Designing a nanobody against a tellurite resistance TerB family protein from Chitinilyticum

The target is a tellurite resistance TerB family protein from Chitinilyticum, and the binder is a nanobody; residues in both are numbered in sequence along the chain shown.

Target sequence: MGLLDKAFGLVTKTNDESVQGAFVNLCIAAAGADGCVSNQEGRSIMTYIARLKMFDEINDGKLEKLFDKAFATLESKGALELVKLGAGGIPKELRPTAFACVADIVLADGELEDDEKEVLERIVTALELDQATAVSIIEVMLIKNKM

Starting nanobody: DVQLVESGGGLVQAGGSLRVSCAASGRTSSIFAMGWFRQAPGKEREFVAAITSMGGSTYYADSVKGRFTISRDSAKNTVYLQMNSLKPEDTAVYYCAAEESYYIGGLYNPEKYDYWGQGTQVTVSS

Backbone model:
Amino acid sequence: MGLLDKAFGLVTKTNDESVQGAFVNLCIAAAGADGCVSNQEGRSIMTYIARLKMFDEINDGKLEKLFDKAFATLESKGALELVKLGAGGIPKELRPTAFACVADIVLADGELEDDEKEVLERIVTALELDQATAVSIIEVMLIKNKM
Amino acid sequence: DVQLVESGGGLVQAGGSLRVSCAASGRTSSIFAMGWFRQAPGKEREFVAAITSMGGSTYYADSVKGRFTISRDSAKNTVYLQMNSLKPEDTAVYYCAAEESYYIGGLYNPEKYDYWGQGTQVTVSS
Repeated sequence: MGLLDKAFGLVTKTNDESVQGAFVNLCIAAAGADGCVSNQEGRSIMTYIARLKMFDEINDGKLEKLFDKAFATLESKGALELVKLGAGGIPKELRPTAFACVADIVLADGELEDDEKEVLERIVTALELDQATAVSIIEVMLIKNKM
Repeated sequence: DVQLVESGGGLVQAGGSLRVSCAASGRTSSIFAMGWFRQAPGKEREFVAAITSMGGSTYYADSVKGRFTISRDSAKNTVYLQMNSLKPEDTAVYYCAAEESYYIGGLYNPEKYDYWGQGTQVTVSS
């Protein structure tokens, strides 16, 4: 098994539909922390996600179906279970990246509401992310979003 | 604002079919889901069917599953309800509704829908 096969194996894992769905679940759980997600907010999150490398090859129709599935899961199982299902589907090496993206979405206006803080803390726990890393990520997003 | 206009109601014999439609205009890009509710005299408005604007997921009340089909034409901002195997108990005013936001339980709850049509009468004779 050659060195290039290992590198390409890592890339193909990045495009896994189950990982894509898991990440969408985390985003919707965070956005729906107060029990509500406007269509405008959902569309804005979709635009953000479409620019990520993990989602390079997904078409818009498939991405919309992942969002519908996440909303259906939120409906049937609640936000806490959606966090668990999302976090459980993220490979360990991508967990800091997933949290950084979710934090970027949630902190886009430079503010953190109480419901969002609680869900972010639950996401950190579910991803088994160390608190120093999570705090550093949040601090960077707050710095970035001042512009 | 969003305006909703229903059409296609009428009188039909039991076992028959009818198609109602709902045309949306205005700020239609703000719509998360569109749905149909119905209200018989002396009864509460009840959920019939809904369809999401994103992935086109459909939802049905148990009483209409297998008989009714909700669909959309995104280019025309129009939602359809095809009603087959109609029964006298399907007699009601059918209302089109739209909501701008997802809420837990919201697709089934008339109080969560932001915009409503005037309603169209469907009468199923025995």

Every structure and every binding effect described here is computed, not measured, and however plausible, remains a prediction.

Take the starting nanobody as the template, the design that each candidate is edited from and compared with. The first candidate carries two edits, F to Y at position 32 in CDR1 and G to N at position 56 in CDR2. In the template, F32 lies against N39 and F71 of the target, and the backbone of G56 hydrogen-bonds to the target's D68. What does the pair do to binding? It is predicted to weaken binding greatly, so the template stays as it is. Y32 still rests against N39 and F71, but N56 loses the hydrogen bond and only grazes D68. That loss probably contributes, although the new hydroxyl at 32 changes at the same time and the two effects cannot be separated.

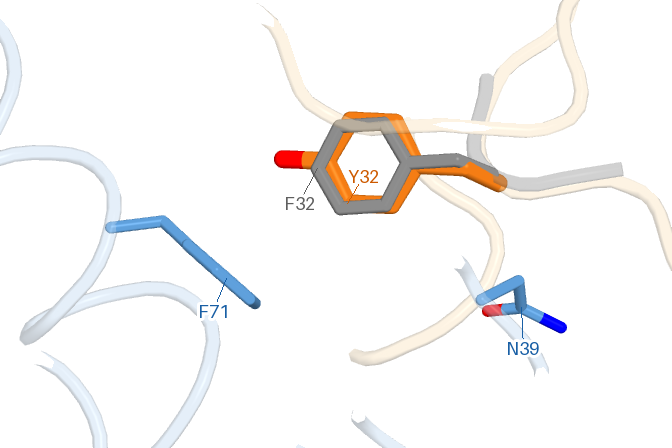
The F to Y edit at position 32 near target residues N39 and F71, with the old side chain in gray, the new one in orange and the target's residues in blue. Here and below, any dashes link polar atoms that lie close in one sampled model; the description keeps to bonds found in a majority of the models.

Now keep F to Y at position 32 and combine it with G to A at position 55, also in CDR2. The backbone of G55 hydrogen-bonds to K65 and D68 on the target, while F32 covers N39 and F71 as before. How does this candidate compare? It ranks far worse, and the template is kept. The model finds no dependable placement for either Y32 or A55, so there are no new contacts to interpret. One edit adds a hydroxyl and the other a methyl group, both small changes, and nothing here shows which one does the harm.

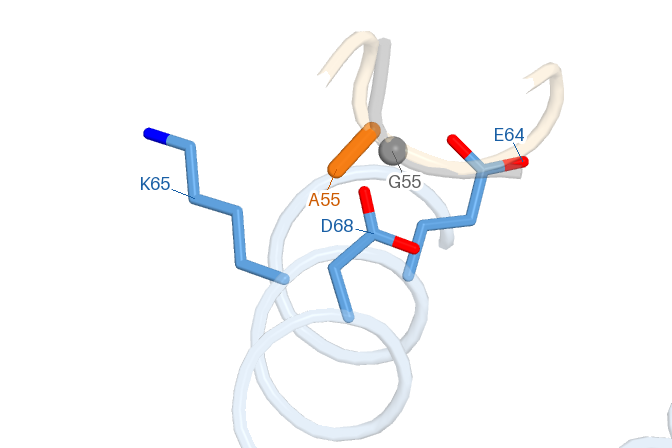
The G to A edit at position 55 near target residues E64, K65 and D68.

The next candidate changes two glycines in different loops: G to D at position 56 in CDR2, and G to S at position 105 in CDR3. Each uses its backbone to hydrogen-bond to an acidic target residue, G56 to D68 and G105 to E75. What follows from giving both a polar side chain? This is a much poorer predicted binder, and the template does not change. Neither D56 nor S105 settles into a reliable position. A likely factor is charge, since D56 would bring a second negative group towards D68, but S105 may share the blame.

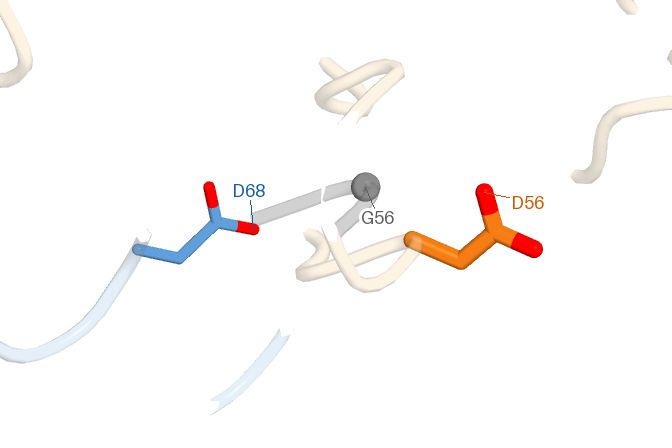
The G to D edit at position 56 near target residue D68.

Consider next S to G at position 29 in CDR1 together with T to D at position 52 in CDR2. S29 hydrogen-bonds to the target's N39 through its backbone, and T52 reaches D68 with a hydrogen bond from its side chain. Does the candidate hold on to these links? It is predicted to diminish binding severely, and the template carries on unaltered. The model gives no trustworthy position for G29 or D52. Like charges repel, so an aspartate at 52 is probably a poor partner for D68, yet the edit at 29 could also matter.

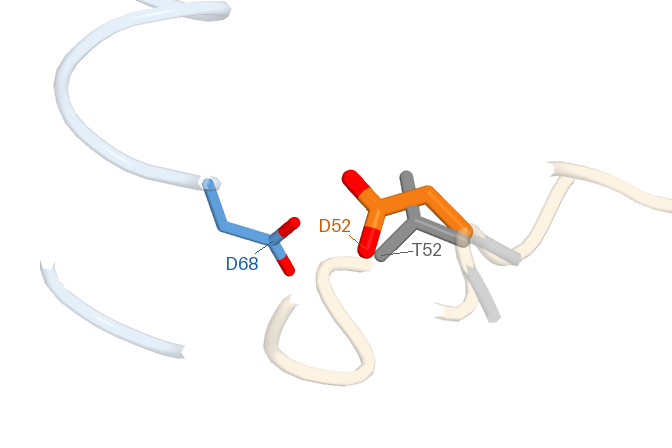
The T to D edit at position 52 near target residue D68, with the variant laid onto the earlier design's pose.

Position 102, in the middle of CDR3, is occupied by a tyrosine with many contacts. Its backbone pairs with the backbone of V37, its ring lies against V37, F71 and L74, and its side chain hydrogen-bonds to E75, both to the backbone and to the side chain. Suppose the only edit is Y to F at position 102, which removes the hydroxyl and keeps the ring. Is the hydroxyl needed? The candidate is a poorer predicted binder, by a plain margin, and the template stays. F102 keeps the backbone pairing and the packing, and now touches E75 as well, but its hydrogen bonds to E75 are gone. Elsewhere, M54 swaps contact with F67 for contact with F71, and the backbones of G55 and G56 lose their hydrogen bonds to D68. The lost polar contacts with E75 probably account for part of the drop.

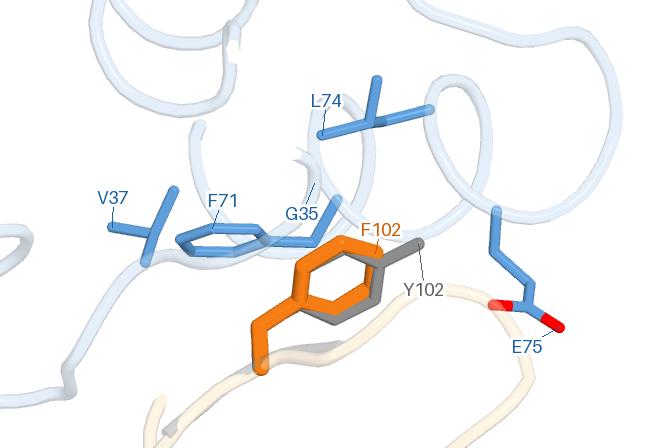
The Y to F edit at position 102 near target residues G35, V37, F71, L74 and E75.

What of a residue at the margin? Y59, at the far end of CDR2, comes near the target's A72 but makes only slight contact. The edit is Y to V at position 59, a smaller side chain with no aromatic ring. This candidate ranks worse, clearly though not drastically, and the template is retained. V59 has no lasting contact with the target. The shorter side chain may simply reach less far, but so small a loss of contact does not fully explain the result.

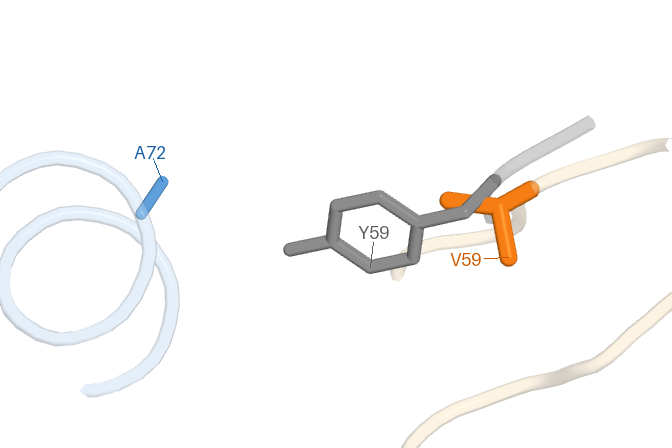
The Y to V edit at position 59 near target residue A72.

Return to position 102 with a more radical edit, Y to S. The template's tyrosine still has its backbone pairing with V37, its packing on V37, F71 and L74, and its hydrogen bonds to E75. Can a small polar residue stand in for it? Binding is predicted to weaken greatly, so the template goes forward unchanged. S102 has no well-defined place in the model. Serine has a hydroxyl but no ring, so the likely cost is the large aromatic surface that covered V37, F71 and L74.

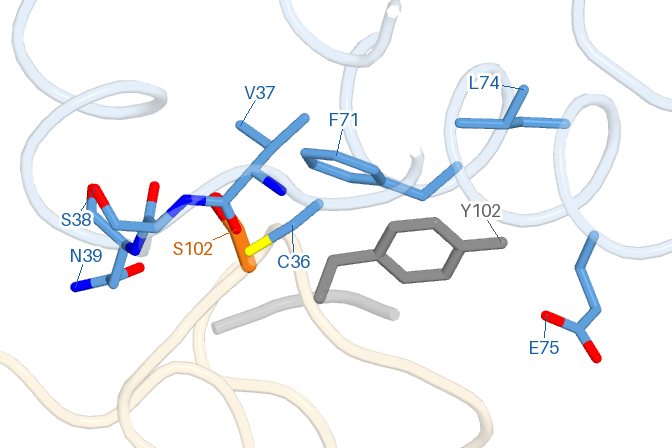
The Y to S edit at position 102 near target residues C36, V37, S38, N39, F71, L74 and E75, with the variant laid onto the earlier design's pose.

Next come two neighbours in CDR3: Y to P at position 103 and I to M at position 104. Y103 lies against the target's C36, and I104 makes only light contact with G35, L74 and E75. How does the loop take the double edit? The candidate is predicted to be a far poorer binder, and the template remains in place. The model cannot position P103 or M104 with any assurance. Proline is rigid and has no backbone NH, which may disturb this part of the loop, but the candidate does not separate its effect from that of methionine.

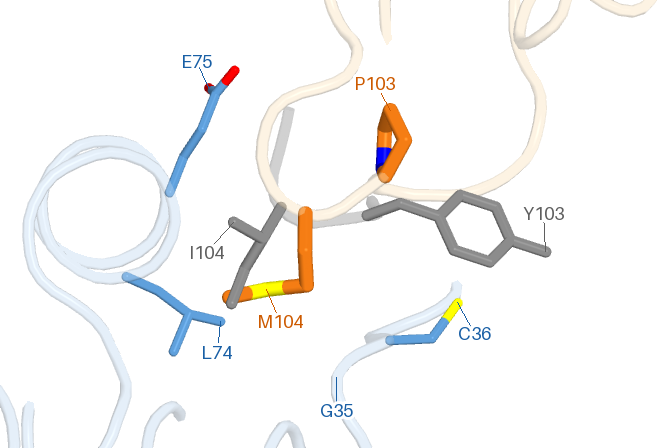
The I to M edit at position 104 and the Y to P edit at position 103 near target residues G35, C36, L74 and E75.

Further along CDR3 is L107, which has no lasting contact with the target. The edit is L to F at position 107, replacing one hydrophobic side chain with a larger, aromatic one. Does a change away from the contacts matter? It ranks better, so this candidate becomes the template. F107 has no lasting contact either, and the listed contacts do not explain the gain. An effect within the nanobody's own loop is possible, but that is a guess.

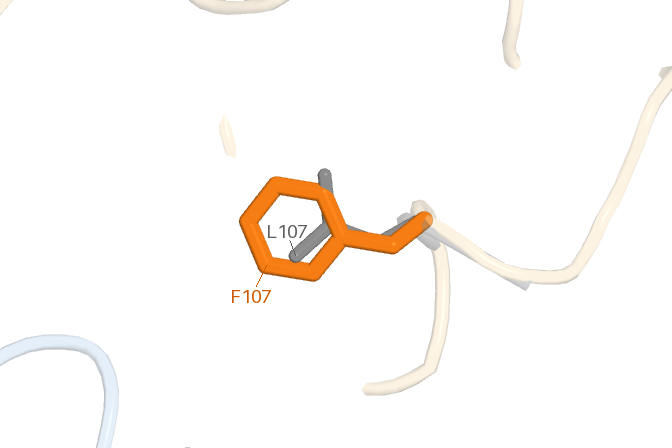
The L to F edit at position 107, with no target residue close enough to be drawn.

With F107 in place, look at M54 near the tip of CDR2. Its side chain rests against G42, R43, M46, E64 and F67, a largely helical patch of the target. The edit is M to W at position 54. What does a broad aromatic side chain do there? It is predicted to boost binding by a plain margin, and W54 joins the template. W54 keeps all five of those contacts, adds D68 and F71, and hydrogen-bonds to N39. The backbone of S53 gains a hydrogen bond to R43, while G55 loses its bond to K65 and S57 no longer packs against D68. The larger hydrophobic surface is the likely source of the gain.

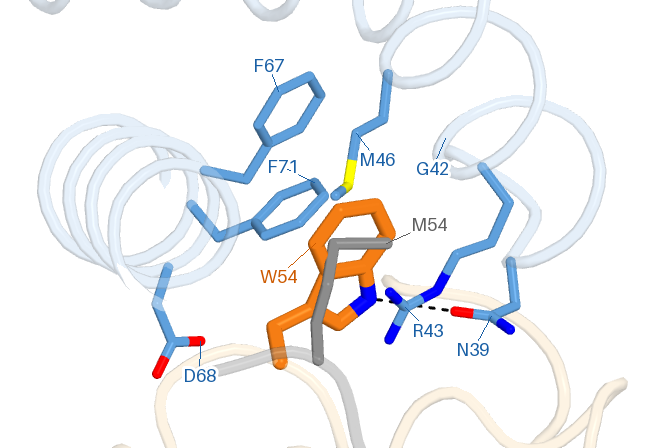
The M to W edit at position 54 near target residues N39, G42, R43, M46, F67, D68 and F71.

The residues on either side of W54 are edited together next: S to F at position 53 and G to E at position 55. In the template both act through their backbones, S53 hydrogen-bonding to R43 and G55 to D68. Do larger side chains here add to the interface? This is a poorer predicted binder, and the template is not replaced. Both backbone hydrogen bonds survive, and E55 even gains contact with E64, K65 and D68. More contact is therefore not enough by itself. E55 puts a negative charge close to two acidic residues, which may outweigh the nearby lysine, though F53 could also contribute.

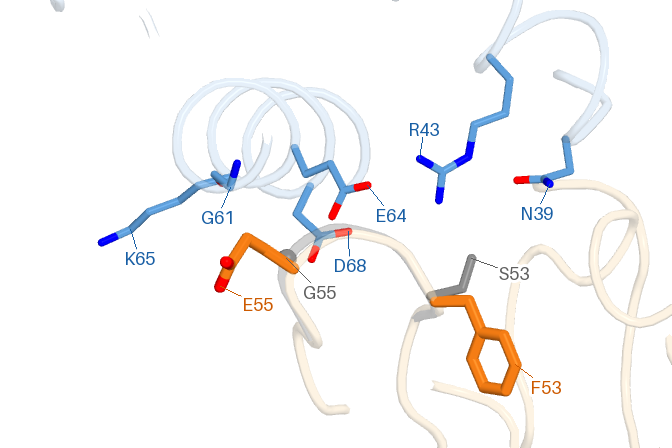
The G to E edit at position 55 and the S to F edit at position 53 near target residues N39, R43, G61, E64, K65 and D68.

F32 in CDR1 has so far been edited only to tyrosine, and always with a partner. Here it is edited alone, F to A at position 32, taking away the ring that lies against N39 and F71. How much does that ring matter? Binding is predicted to diminish clearly, and the template is kept. A32 still touches N39 but no longer F71. Other contacts shift too: I104 gains G78 and the backbone of G105 pairs with that of E75, while S101 loses S38, and Y102 loses L74 and a hydrogen bond to E75. The smaller hydrophobic surface probably explains at least part of the loss.

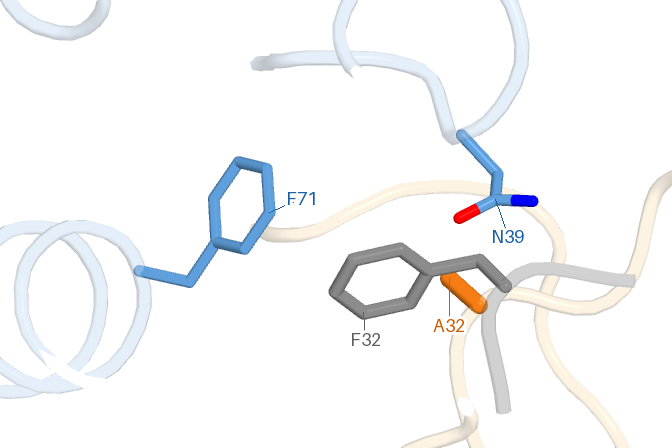
The F to A edit at position 32 near target residues N39 and F71.

Position 55 now gets a single edit, G to D. The template's G55 hydrogen-bonds to D68 through its backbone. What happens when the new side chain is short and negatively charged? The candidate ranks far worse, leaving the template as it was. D55 has no firm position in the model. Repulsion from the target's acidic D68 and E64 is a reasonable explanation, and it agrees with the weaker showing of E55.

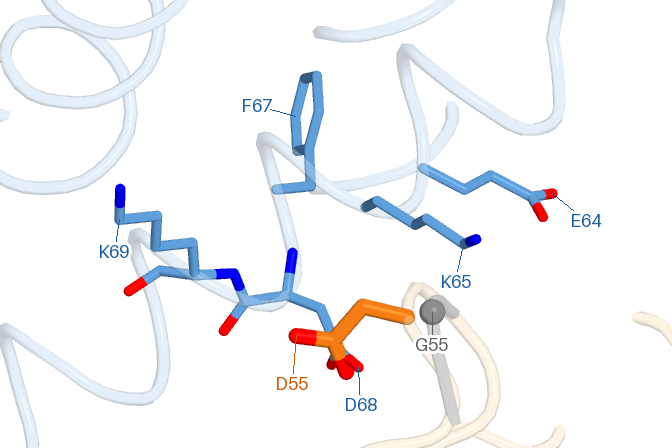
The G to D edit at position 55 near target residues E64, K65, F67, D68 and K69, with the variant laid onto the earlier design's pose.

Two neighbouring tyrosines in CDR3 change together next: Y to F at position 102 and Y to H at position 103. Y102 has its backbone pairing with V37, its packing on V37, F71 and L74, and its hydrogen bonds to E75; Y103 lies against C36. Where does the pair lead? This is a better predicted binder, and both edits enter the template. F102 gives up the hydrogen bonds to E75 but lies against that residue as well as V37, F71 and L74, and H103 still covers C36. Y to F alone ranked worse in an earlier template, so the gain may depend on H103, on the pairing, or on the edits made since. The contacts do not decide among these.

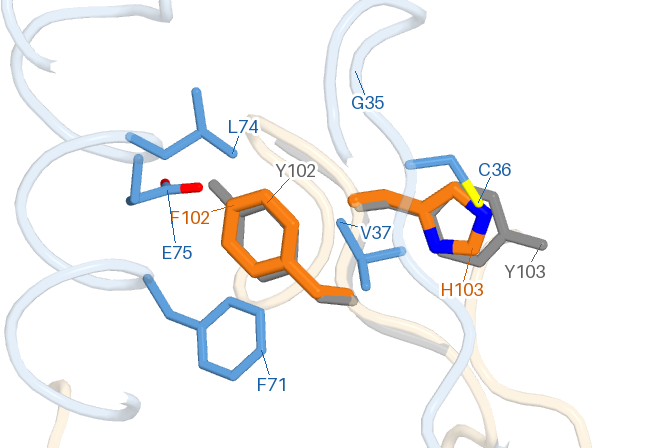
The Y to F edit at position 102 and the Y to H edit at position 103 near target residues G35, C36, V37, F71, L74 and E75.

In the updated template, I104 pairs its backbone with that of G35 and lies against G35 and L74. The edit is I to V at position 104, which trims the side chain slightly. Is the missing carbon noticed? Predicted binding is essentially unchanged, and the template is left alone. V104 keeps the same backbone pairing and the same neighbours. The two side chains are both hydrophobic and close in size, which is probably why they are interchangeable here.

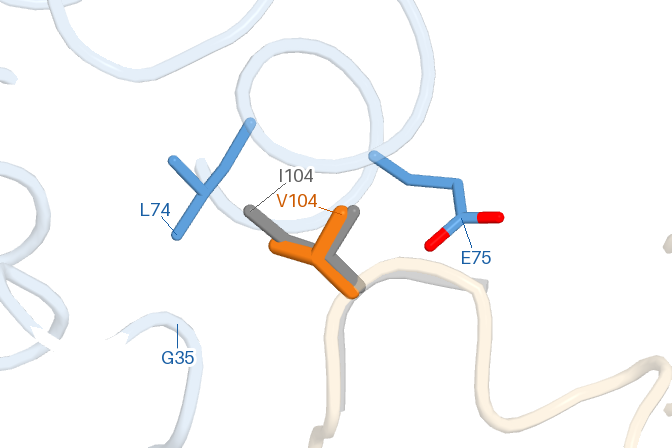
The I to V edit at position 104 near target residues G35, L74 and E75.

S57, late in CDR2, hydrogen-bonds to D68 through both its backbone and its side chain. The edit is S to K at position 57, offering the acidic D68 a positive charge. Does that improve on serine? It ranks level with the template, which is not replaced. K57 keeps the backbone hydrogen bond, loses the one from the side chain, and lies against D68 and A72, while W54 gives up its contact with D68. The attraction between opposite charges may roughly offset what is lost.

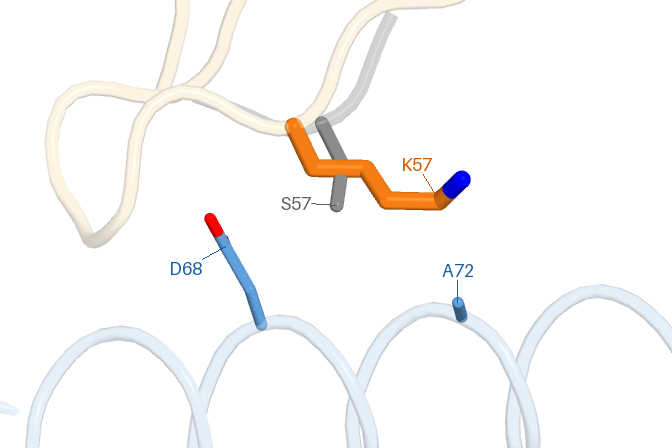
The S to K edit at position 57 near target residues D68 and A72.

One more question concerns position 55, where the template's glycine hydrogen-bonds to D68 through its backbone. The edit is G to N, a side chain about the size of aspartate but uncharged. How does it fare? It makes no real difference to predicted binding, so glycine remains. N55 keeps the backbone hydrogen bond and adds contact with K65 and D68. Since D55 ranks far worse, the negative charge, more than the size, is the likely problem at this position.

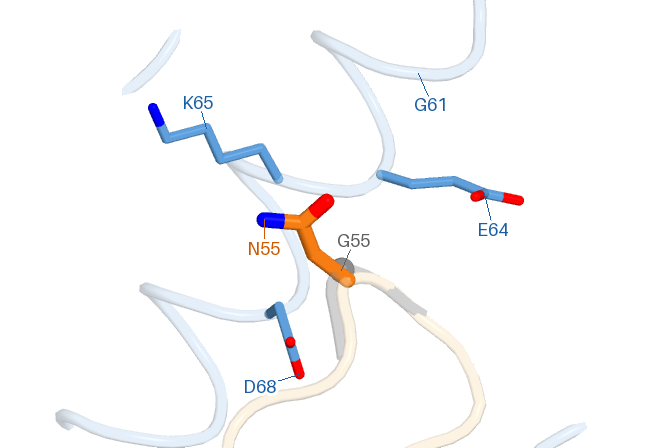
The G to N edit at position 55 near target residues G61, E64, K65 and D68.

The best design overall is therefore the template that stands at the end, with W54, F102, H103 and F107. It is predicted to bind far better than the starting nanobody.

Final design: DVQLVESGGGLVQAGGSLRVSCAASGRTSSIFAMGWFRQAPGKEREFVAAITSWGGSTYYADSVKGRFTISRDSAKNTVYLQMNSLKPEDTAVYYCAAEESFHIGGFYNPEKYDYWGQGTQVTVSS

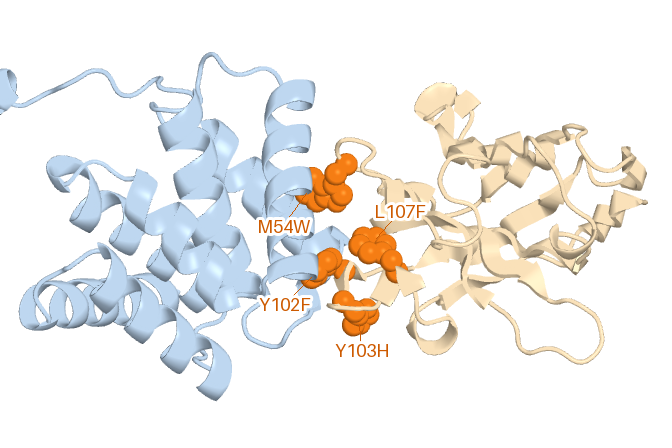
The whole final complex, with the target in pale blue, the binder in pale orange and the side chains that differ from the start shown as orange spheres.

What, then, does this target want from a binder? The predictions favor aromatic side chains over its hydrophobic surface. At position 54, a tryptophan spreading over G42, R43, M46, E64, F67 and F71 is preferred to methionine. At position 102, a ring against V37, F71 and L74 looks essential, since serine is much poorer. Whether that ring should carry a hydroxyl depends on the rest of the design: phenylalanine alone ranks worse early on, but does well later alongside H103. At position 32, phenylalanine is favored over alanine, while tyrosine appears only in pairs that fail and so remains unsettled. Position 104 accepts either isoleucine or valine against G35 and L74. Phenylalanine at 107 helps for reasons the contacts leave open.

Around D68 and E64, the predictions advise against adding negative charge. Position 55 suits glycine or neutral asparagine, whereas aspartate is much poorer, and glutamate is poorer in a pair. Aspartates at 52 and 56 also fail, though each comes with a second edit. Position 57 takes serine or lysine equally well. Glycine is the safer choice at 56, since both replacements fail, again only in pairs. Keeping the backbone hydrogen bonds from CDR1 to N39, from CDR2 to D68 and from CDR3 to V37 also looks prudent, and any edit near them is best tried alone, so that its effect can be read.